# Designing a minibinder against an actinomycete phosphoesterase

The target is a phosphoesterase from an unclassified Actinomycetota bacterium, possibly a single domain of it.

Target sequence: MSRRRSMAKEESSVRIGVISDTHGYLDPGVLEVFAGVDHIIHAGDVMDARILARLATLAPVTAVAGNMDEGKLGRLPREVAGRVDGVSFVVGHKRKRLLKRLAQGKIDGFGKHDLPGLVVTGHDHLPAVEWVDGTLFLNPGSASAPHYEDDDPTVAVVESGRAGLDVRFVRLARRAGEGS

Starting binder, 94 residues: EGEEIEETVRVRLYDLDGKDDKKSEKKREKMANRLAKQMLKQFKKSSKKLKKLAKKSKNAKADQSYSINFAPEPPGKKGKPLYELKLTLTGKID

The two are predicted to dock like this:
Amino acid sequence: MSRRRSMAKEESSVRIGVISDTHGYLDPGVLEVFAGVDHIIHAGDVMDARILARLATLAPVTAVAGNMDEGKLGRLPREVAGRVDGVSFVVGHKRKRLLKRLAQGKIDGFGKHDLPGLVVTGHDHLPAVEWVDGTLFLNPGSASAPHYEDDDPTVAVVESGRAGLDVRFVRLARRAGEGS
Amino acid sequence: EGEEIEETVRVRLYDLDGKDDKKSEKKREKMANRLAKQMLKQFKKSSKKLKKLAKKSKNAKADQSYSINFAPEPPGKKGKPLYELKLTLTGKID
């Protein structure tokens, strides 16, 4: 009781873990990278529901179905629109389909005049980021099966606060044969 | 009136284990270059569009800037320097 002092209100930031194309394998390093995030987005091709359960031990999970999930995981939607604090987002597996639906005003809460802050896709297994008219388009790459052009598996973390957006790509490269 | 708006996007690249052999460094550099090229390409297109819209409006002015910087390593991680691409969008109403 003797340690009471005036605390300045700290500004909070939103941290969102972004992962895709796990294809039935969840690298243990992902749990380390996503420790402390406020939300996790899985952009599809999950292929094992236990992956979503493991991620959910860290934070709430939004997941969509990829082309490899249909009929296997049952209830995953093809797209989700949502919000984590002040960060609006839309996630879907295939970029062309998702962008077409956004342009057509077919995603609830968004349209030509009210675009989300963050658009997340997967499928290509290649990390990508674009900033267009105040919308951040993000593909975290594949967490298990990188594109054949010598890329390692990756995930991303998006942080949003008063200073702006910060996108961190984390390569999940493993130390081969290292004992330490 | 005369209000200035600034919005910044930062993209950074890390390795989970910080491996520093030559192959790993080459892979990091290749990925960083790919991401930077992609984002700068779209940023430049957006800048031209915003400037066109600003010229059509007597009450609005839009400007964009960008920089490419190497950031220091994150606290608690050891390894190669971070790659950082910082993009800044500035808008002003005259």
């Amino acid at each position: 009781m003797s340690r009471r002092r005036s605390m300045a209100k700290e500004e909070s930031s939103v941290r969102i873990g972004v992962i895709s194309d796990t294809h039935g394998y969840l690298d243990p390093g992902v749990l380390e990278v996503f420790a402390g995030v406020d939300h996790i987005i899985h952009a599809g091709d999950v292929m094992d529901a236990r992956i979503l359960a493991r991620l959910a031990t860290l934070a709430p999970v939004t997941a969509v179905a990829g082309n490899m999930d249909e009929g296997k995981l049952g209830r995953l939607p093809r797209e989700v629109a949502g919000r984590v604090d002040g960060v609006s987002f839309v996630v879907g597996h295939k970029r062309k389909r998702l962008l077409k639906r956004l342009a057509q005003g077919k995603i609830d809460g968004f349209g030509k005049h009210d675009l989300p802050g963050l658009v997340v896709t997967g499928h290509d297994h290649l990390p990508a980021v674009e900033w267009v008219d105040g919308t951040l388009f993000l593909n975290p790459g594949s967490a298990s099966a990188p594109h054949y052009e010598d890329d390692d598996p990756t995930v991303a973390v998006v942080e949003s606060g008063r200073a702006g957006l910060d996108v961190r790509f984390v390569r999940l490269a493993r130390r081969a044969g290292e004992g330490s | 009136e005369g209000e200035e708006i600034e919005e910044t996007v930062r993209v950074r690249l890390y390795d989970l284990d910080g491996k520093d052999d030559k192959k790993s460094e080459k892979k990091r550099e290749k990925m960083a270059n790919r991401l930077a090229k992609q984002m700068l390409k779209q940023f430049k297109k957006s800048s031209k569009k915003l400037k066109k819209l600003a010229k059509k409006s007597k009450n609005a002015k839009a400007d964009q800037s960008y920089s490419i910087n190497f950031a220091p390593e994150p606290p608690g991680k050891k390894g190669k320097p971070l790659y950082e691409l910082k993009l800044t969008l500035t808008g002003k109403i005259d």

The site comprised the target's exposed strand from Asp166 to Arg171, a hydrophobic patch including Pro127, Val129, Trp131 and Phe169, and an acidic loop carrying Asp150, Asp151 and Asp152. The binder paired its first strand with the exposed one and laid its helix across the patch and loop.

All structures and binding changes here were computed, and none was checked by experiment. Every mutation was in the binder, and each mutant was built from and compared with the best design so far, called the reference.

## The helix over the hydrophobic patch

M31Y gave a predicted loss. The binder's Met31 had nestled among the target's Pro127, Thr154, Phe169 and Arg171. No reliable bound structure emerged with tyrosine, perhaps because a rigid ring fitted this space less easily than a flexible chain.

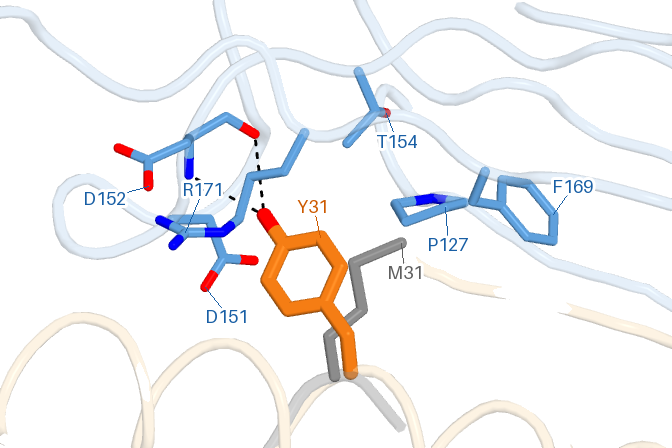
M31Y near the target's Pro127, Phe169 and Arg171, with the old side chain gray, the new one orange and target residues blue. The close-ups each come from a single predicted structure, whose polar contacts are dashed; a bond that most other predictions lack is treated as absent in the text.

Combining M31Y with E7S and S46L also produced a predicted loss. The binder's Tyr31 reached the target's Asp151 and hydrogen-bonded to the Asp152 backbone, but gave up Thr154 and Phe169. Binder positions 7 and 46 had only grazed the target. Poor tyrosine fit would explain both mutants, although this one did not isolate it.

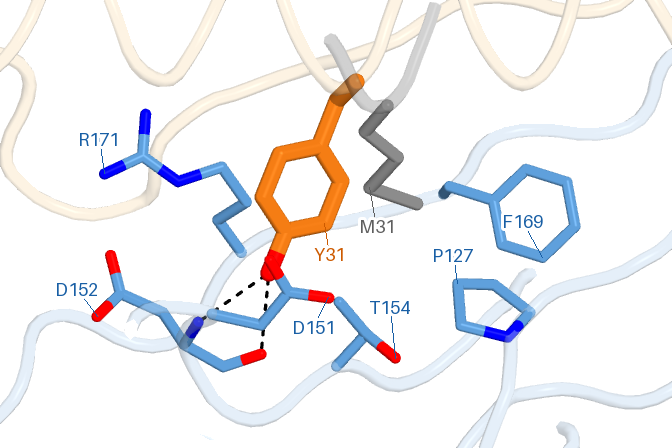
M31Y with the target's Pro127, Asp151, Asp152 and Phe169.

## The paired strand and neighboring side chains

E1M, V9N and K78L together brought a predicted gain and became the reference. The binder's Val9 had rested against the target's Trp131 and Leu165, whereas Asn9 kept the Trp131 contact and added a hydrogen bond to it. Binder Leu78 reached the target's Val170, where lysine had made no lasting contact, and Met1 stayed uninvolved. The hydrogen bond and the hydrophobic contact were both plausible contributors, but could not be separated.

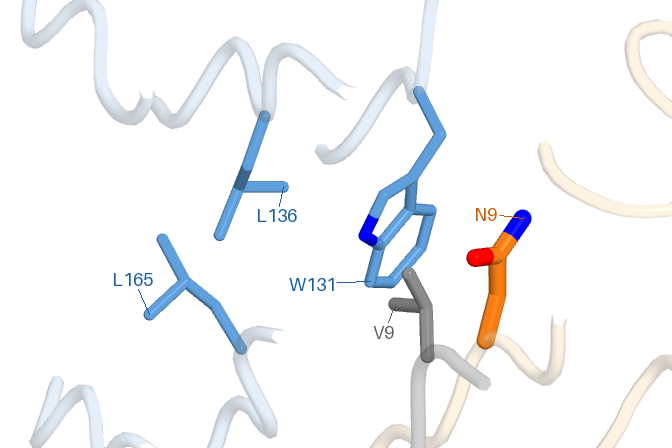
V9N beside the target's Trp131, Leu136 and Leu165.

K30R left predicted binding essentially unchanged and was not kept. The binder's Lys30 had formed a salt bridge with the target's Asp150. Arginine bridged to Asp151 instead and hydrogen-bonded to the Asp150 backbone, apparently an even trade along the acidic loop.

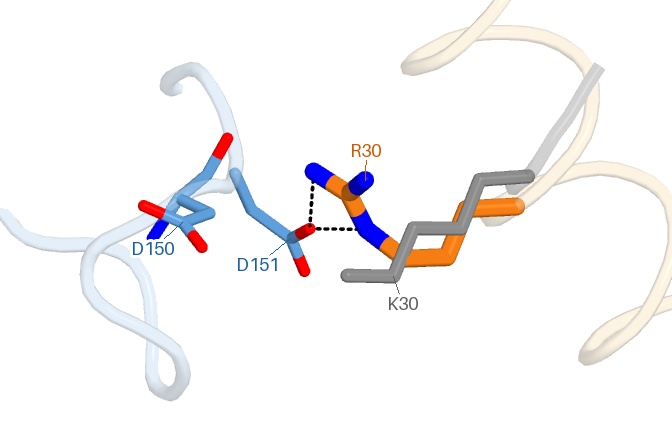
K30R beside the target's Asp150 and Asp151.

V11F with Q42V caused a large predicted loss. The binder's Val11 had sat against the target's Val129, Trp131 and Phe169, while its Gln42 hydrogen-bonded to the Trp131 backbone. The mutant could not be placed with confidence. Phenylalanine may have overfilled the space, and valine could not supply glutamine's side-chain hydrogen bond, so either mutation could have been responsible.

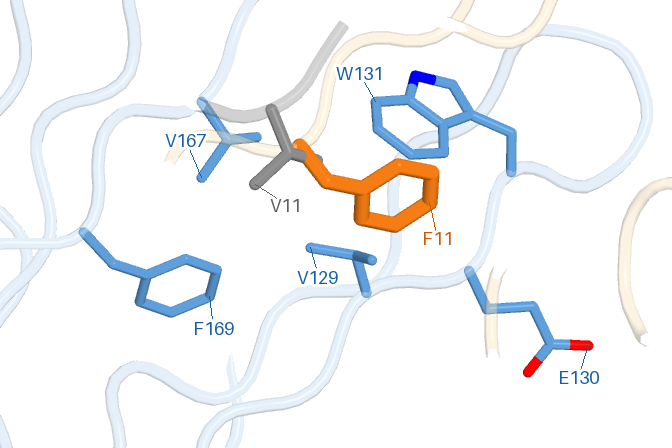
V11F laid onto the earlier design's pose, near the target's Val129, Trp131 and Phe169.

## Around Arg171 and the flanking loop

R28N yielded a predicted gain and was carried forward. The binder's Arg28 had lain against the target's Arg171, putting two positive charges together. Asparagine preserved the contact and formed a hydrogen bond there. Replacing repulsion with a neutral polar partner probably accounted for the improvement.

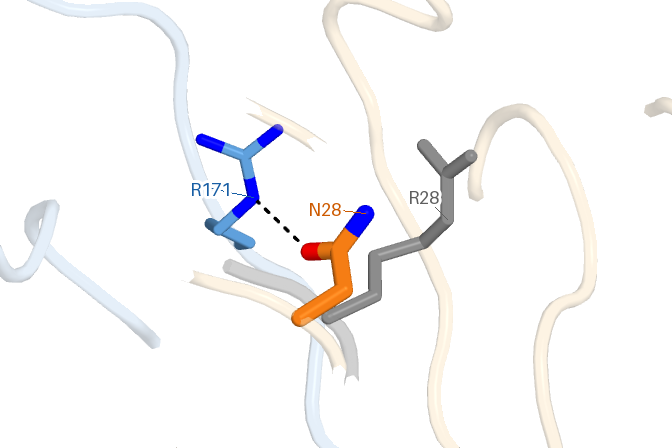
R28N beside the target's Arg171.

With L78Y, predicted binding held about level, so leucine stayed. Both side chains in this binder loop touched the target's Val33, Arg168 and Val170. The surface seemed able to accommodate a ring without rewarding the extra size.

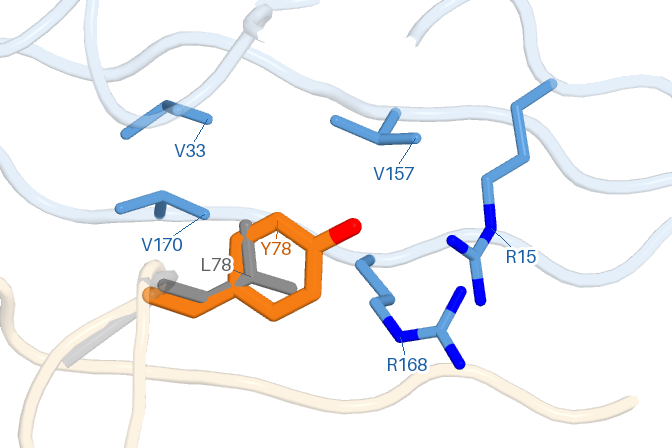
L78Y with the target's Val33, Arg168 and Val170.

S24D plus the reversion N28R led to a predicted loss. The binder's Ser24 and Asn28 had both hydrogen-bonded to the target's Arg171, and both bonds disappeared. Binder Asp24 now sat near the target's Asp152, and Arg28 again faced Arg171. These like-charge pairings offered a likely explanation, consistent with the earlier result at position 28.

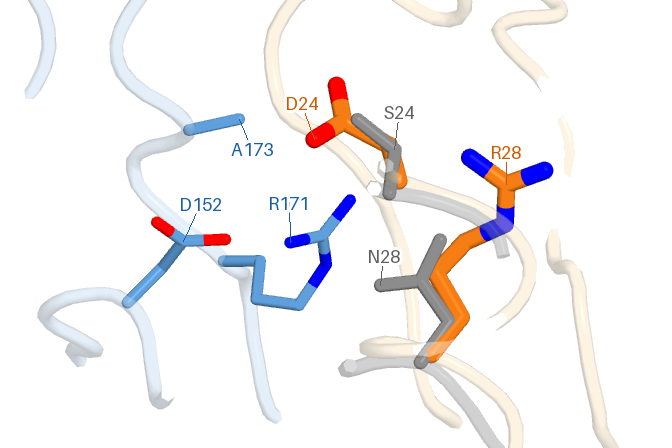
S24D and N28R near the target's Asp152, Arg171 and Ala173.

A predicted loss followed K77L. The binder's Lys77 had hydrogen-bonded to the backbone of the target's Ala35, despite lying near the positive Arg15. Leucine only brushed the target's Glu32, and neighboring binder Leu78 lost its contact with target Val170. Relieving the repulsion apparently did not make up for those losses.

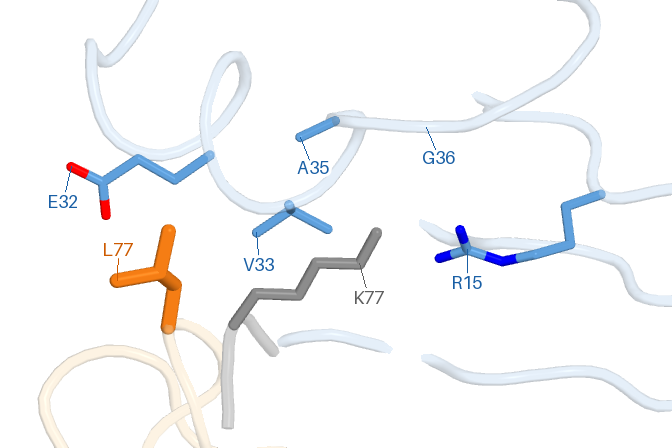
K77L near the target's Arg15, Glu32 and Ala35.

## The acidic loop and the strand edge

Pairing K30R with K92I resulted in a predicted loss. In this reference, the binder's Lys30 bridged to both Asp150 and Asp151 of the target. Arginine kept only the Asp151 bridge, though it still touched Asp150 and bonded to its backbone. Binder position 92 made no lasting target contact with either side chain, and the contacts did not settle which mutation mattered.

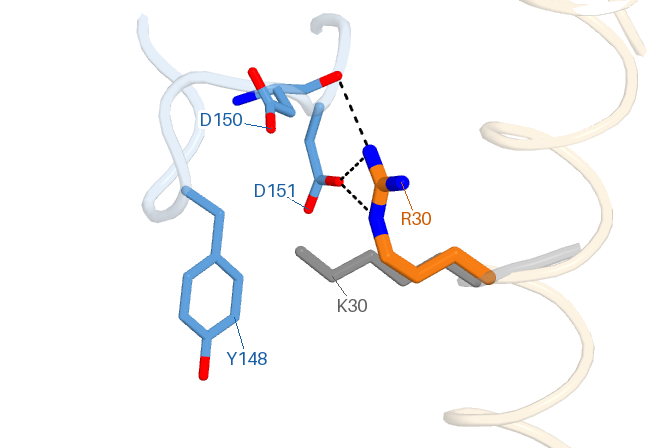
K30R with the target's Tyr148, Asp150 and Asp151.

R10T on its own gave a predicted loss. The binder's Thr10 still touched the target's Asp166 and maintained backbone pairing with Val167, but lacked arginine's salt bridge to Asp166. Binder Lys77 also lost its hydrogen bond to the target's Ala35. Either change may have cost something in this background.

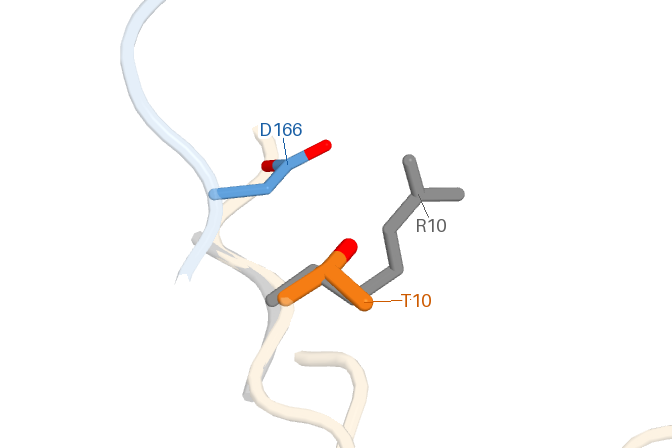
R10T beside the target's Asp166.

The triple mutant L13I, M31L and S46K made no appreciable difference to predicted binding and was set aside. The binder's Ile13 had less contact with the target's Phe169 than leucine had. At binder position 31, leucine touched the target's Pro127 where methionine had touched Thr154, and binder Lys46 gained a hydrogen bond to the target's Trp131 backbone. Small gains and losses may have canceled out.

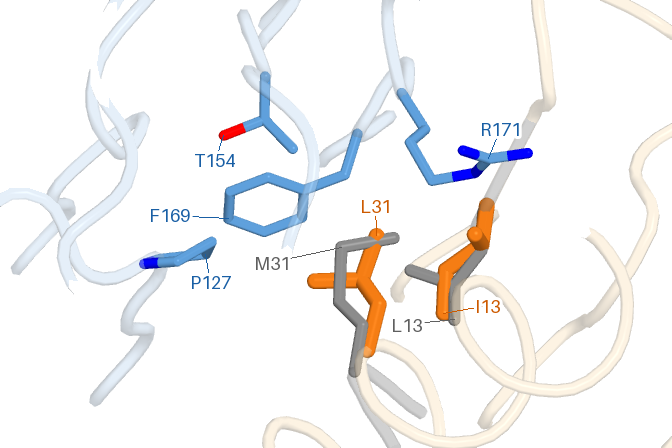
M31L and L13I near the target's Pro127, Thr154 and Phe169.

R10F came out as a predicted loss. The binder's Phe10 retained backbone pairing with the target's Val167 and lay against Asp166, hydrogen-bonding to it through the backbone. Arginine's salt bridge was gone, although binder Arg12 picked up one to Asp166. An aromatic ring was presumably a poor partner for that carboxylate.

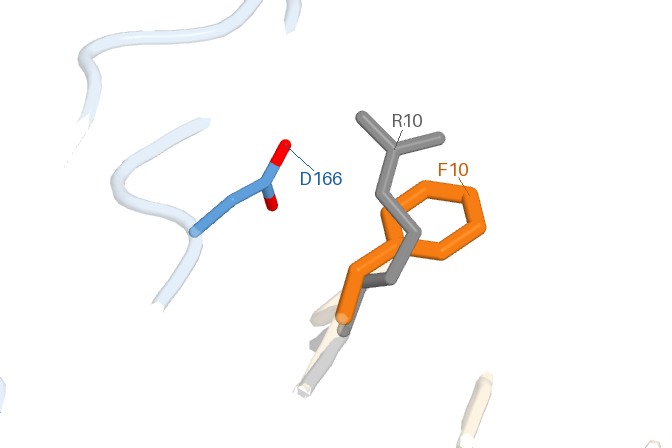
R10F beside the target's Asp166.

For L16P with P72S, the outcome was a predicted loss. The binder's Leu16 had contacted the target's Gly29, Val33 and Leu172 and formed a backbone hydrogen bond with Arg171. Proline, which has no amide hydrogen, lost all of these and touched only Val170. Binder Asp15 also lost its salt bridge to the target's Arg171. Since binder position 72 made no lasting contact, L16P was the likelier cause.

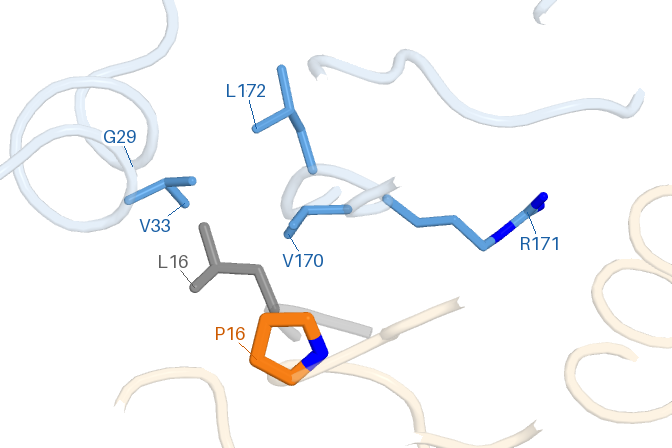
L16P with the target's Gly29, Val33, Val170, Arg171 and Leu172.

R10T and K30R together delivered a predicted gain and became the reference. The binder's Thr10 kept backbone pairing with the target's Val167 but no longer touched Asp166. Binder Arg30 bridged to the target's Asp151, where lysine had also reached Asp150. Neither mutation had helped in earlier mutants, and the contacts did not explain their joint benefit. Evidently the salt bridge from position 10 was not essential.

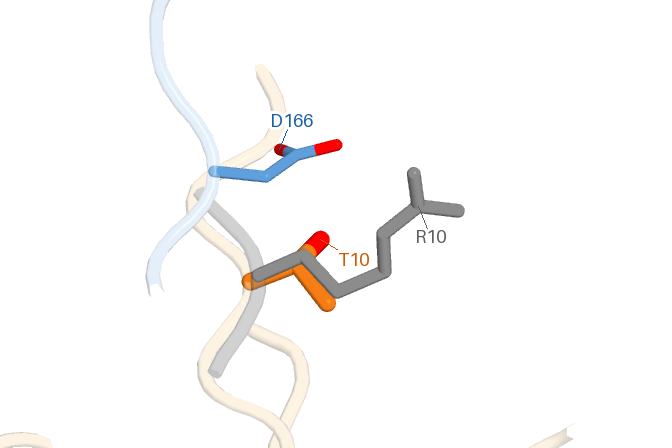
R10T next to the target's Asp166.

## The surface around Phe169

L13I with P74N registered a predicted loss. Isoleucine at binder position 13 again only skimmed the target's Phe169, while binder position 74 had no lasting contact before or after. Branching closer to the backbone may have shortened the side chain's reach. However, L13I had been tolerated in the triple mutant and was never tested alone.

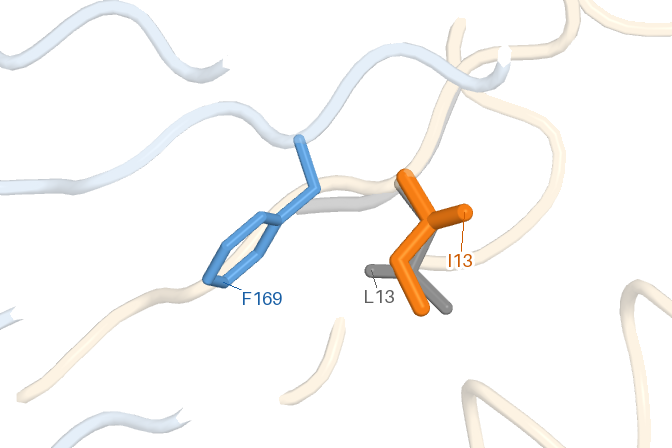
L13I beside the target's Phe169.

K27D, M31A and L35P together produced a large predicted loss. The binder's Lys27 had formed a salt bridge with the target's Asp152, its Leu35 had covered Pro127 and Phe169, and its Met31 had lightly touched Pro127 and Thr154. No dependable complex was obtained. Reversing a charge beside the acidic loop, trimming a hydrophobic side chain and putting proline inside the helix could each have contributed.

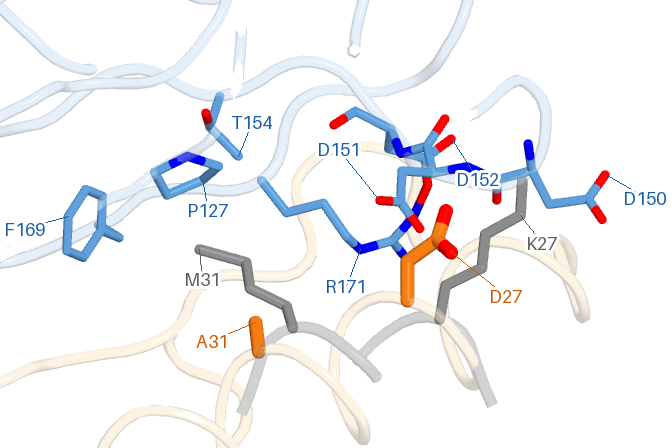
K27D and M31A laid onto the earlier design's pose, near the target's Pro127, Asp152, Phe169 and Arg171.

## What this target wants from a binder

The best design carried E1M, V9N, R10T, R28N, K30R and K78L. It showed a large predicted gain over the start, with a confidently modelled interface.

Final sequence: MGEEIEETNTVRLYDLDGKDDKKSEKKNERMANRLAKQMLKQFKKSSKKLKKLAKKSKNAKADQSYSINFAPEPPGKLGKPLYELKLTLTGKID

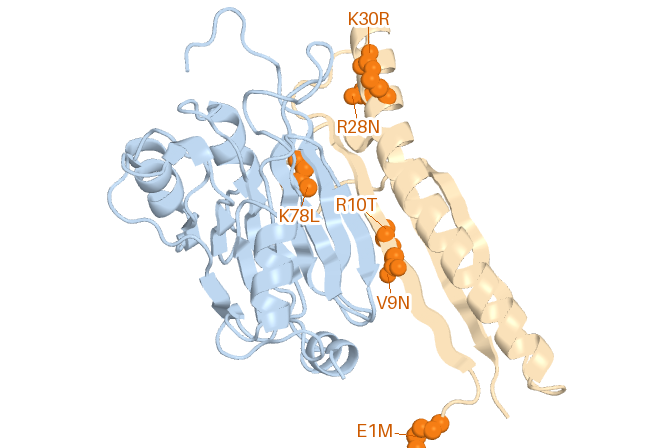
The final complex, with the target pale blue, the binder pale orange and side chains that differ from the start as orange spheres.

The predictions favored a binder strand whose backbone, at positions 10, 12, 14 and 16, paired with the target's Val167, Phe169 and Arg171. Medium-sized aliphatic side chains covered the hydrophobic patch: binder Val11, Leu13 and Leu35, with methionine or possibly leucine at 31. Binder Asn9 and Gln42 lay against the target's Trp131, while binder Leu16 and either leucine or tyrosine at 78 covered the flank around target Val33.

They also favored matching the local charge. The binder's Lys27, Arg30 and Arg34 faced the target's acidic loop, and its Asp15 and neutral Asn28 met the target's Arg171. The clearest single lesson was to use asparagine rather than arginine at 28, whereas threonine at 10 was favored only alongside Arg30.

The predictions argued against tyrosine at binder position 31, phenylalanine at 10 and leucine at 77. On the weaker evidence of combined mutations, they also discouraged a bulky ring at 11, losing the polar side chain at 42, acidic residues at 24 or 27, and proline at 16 or 35.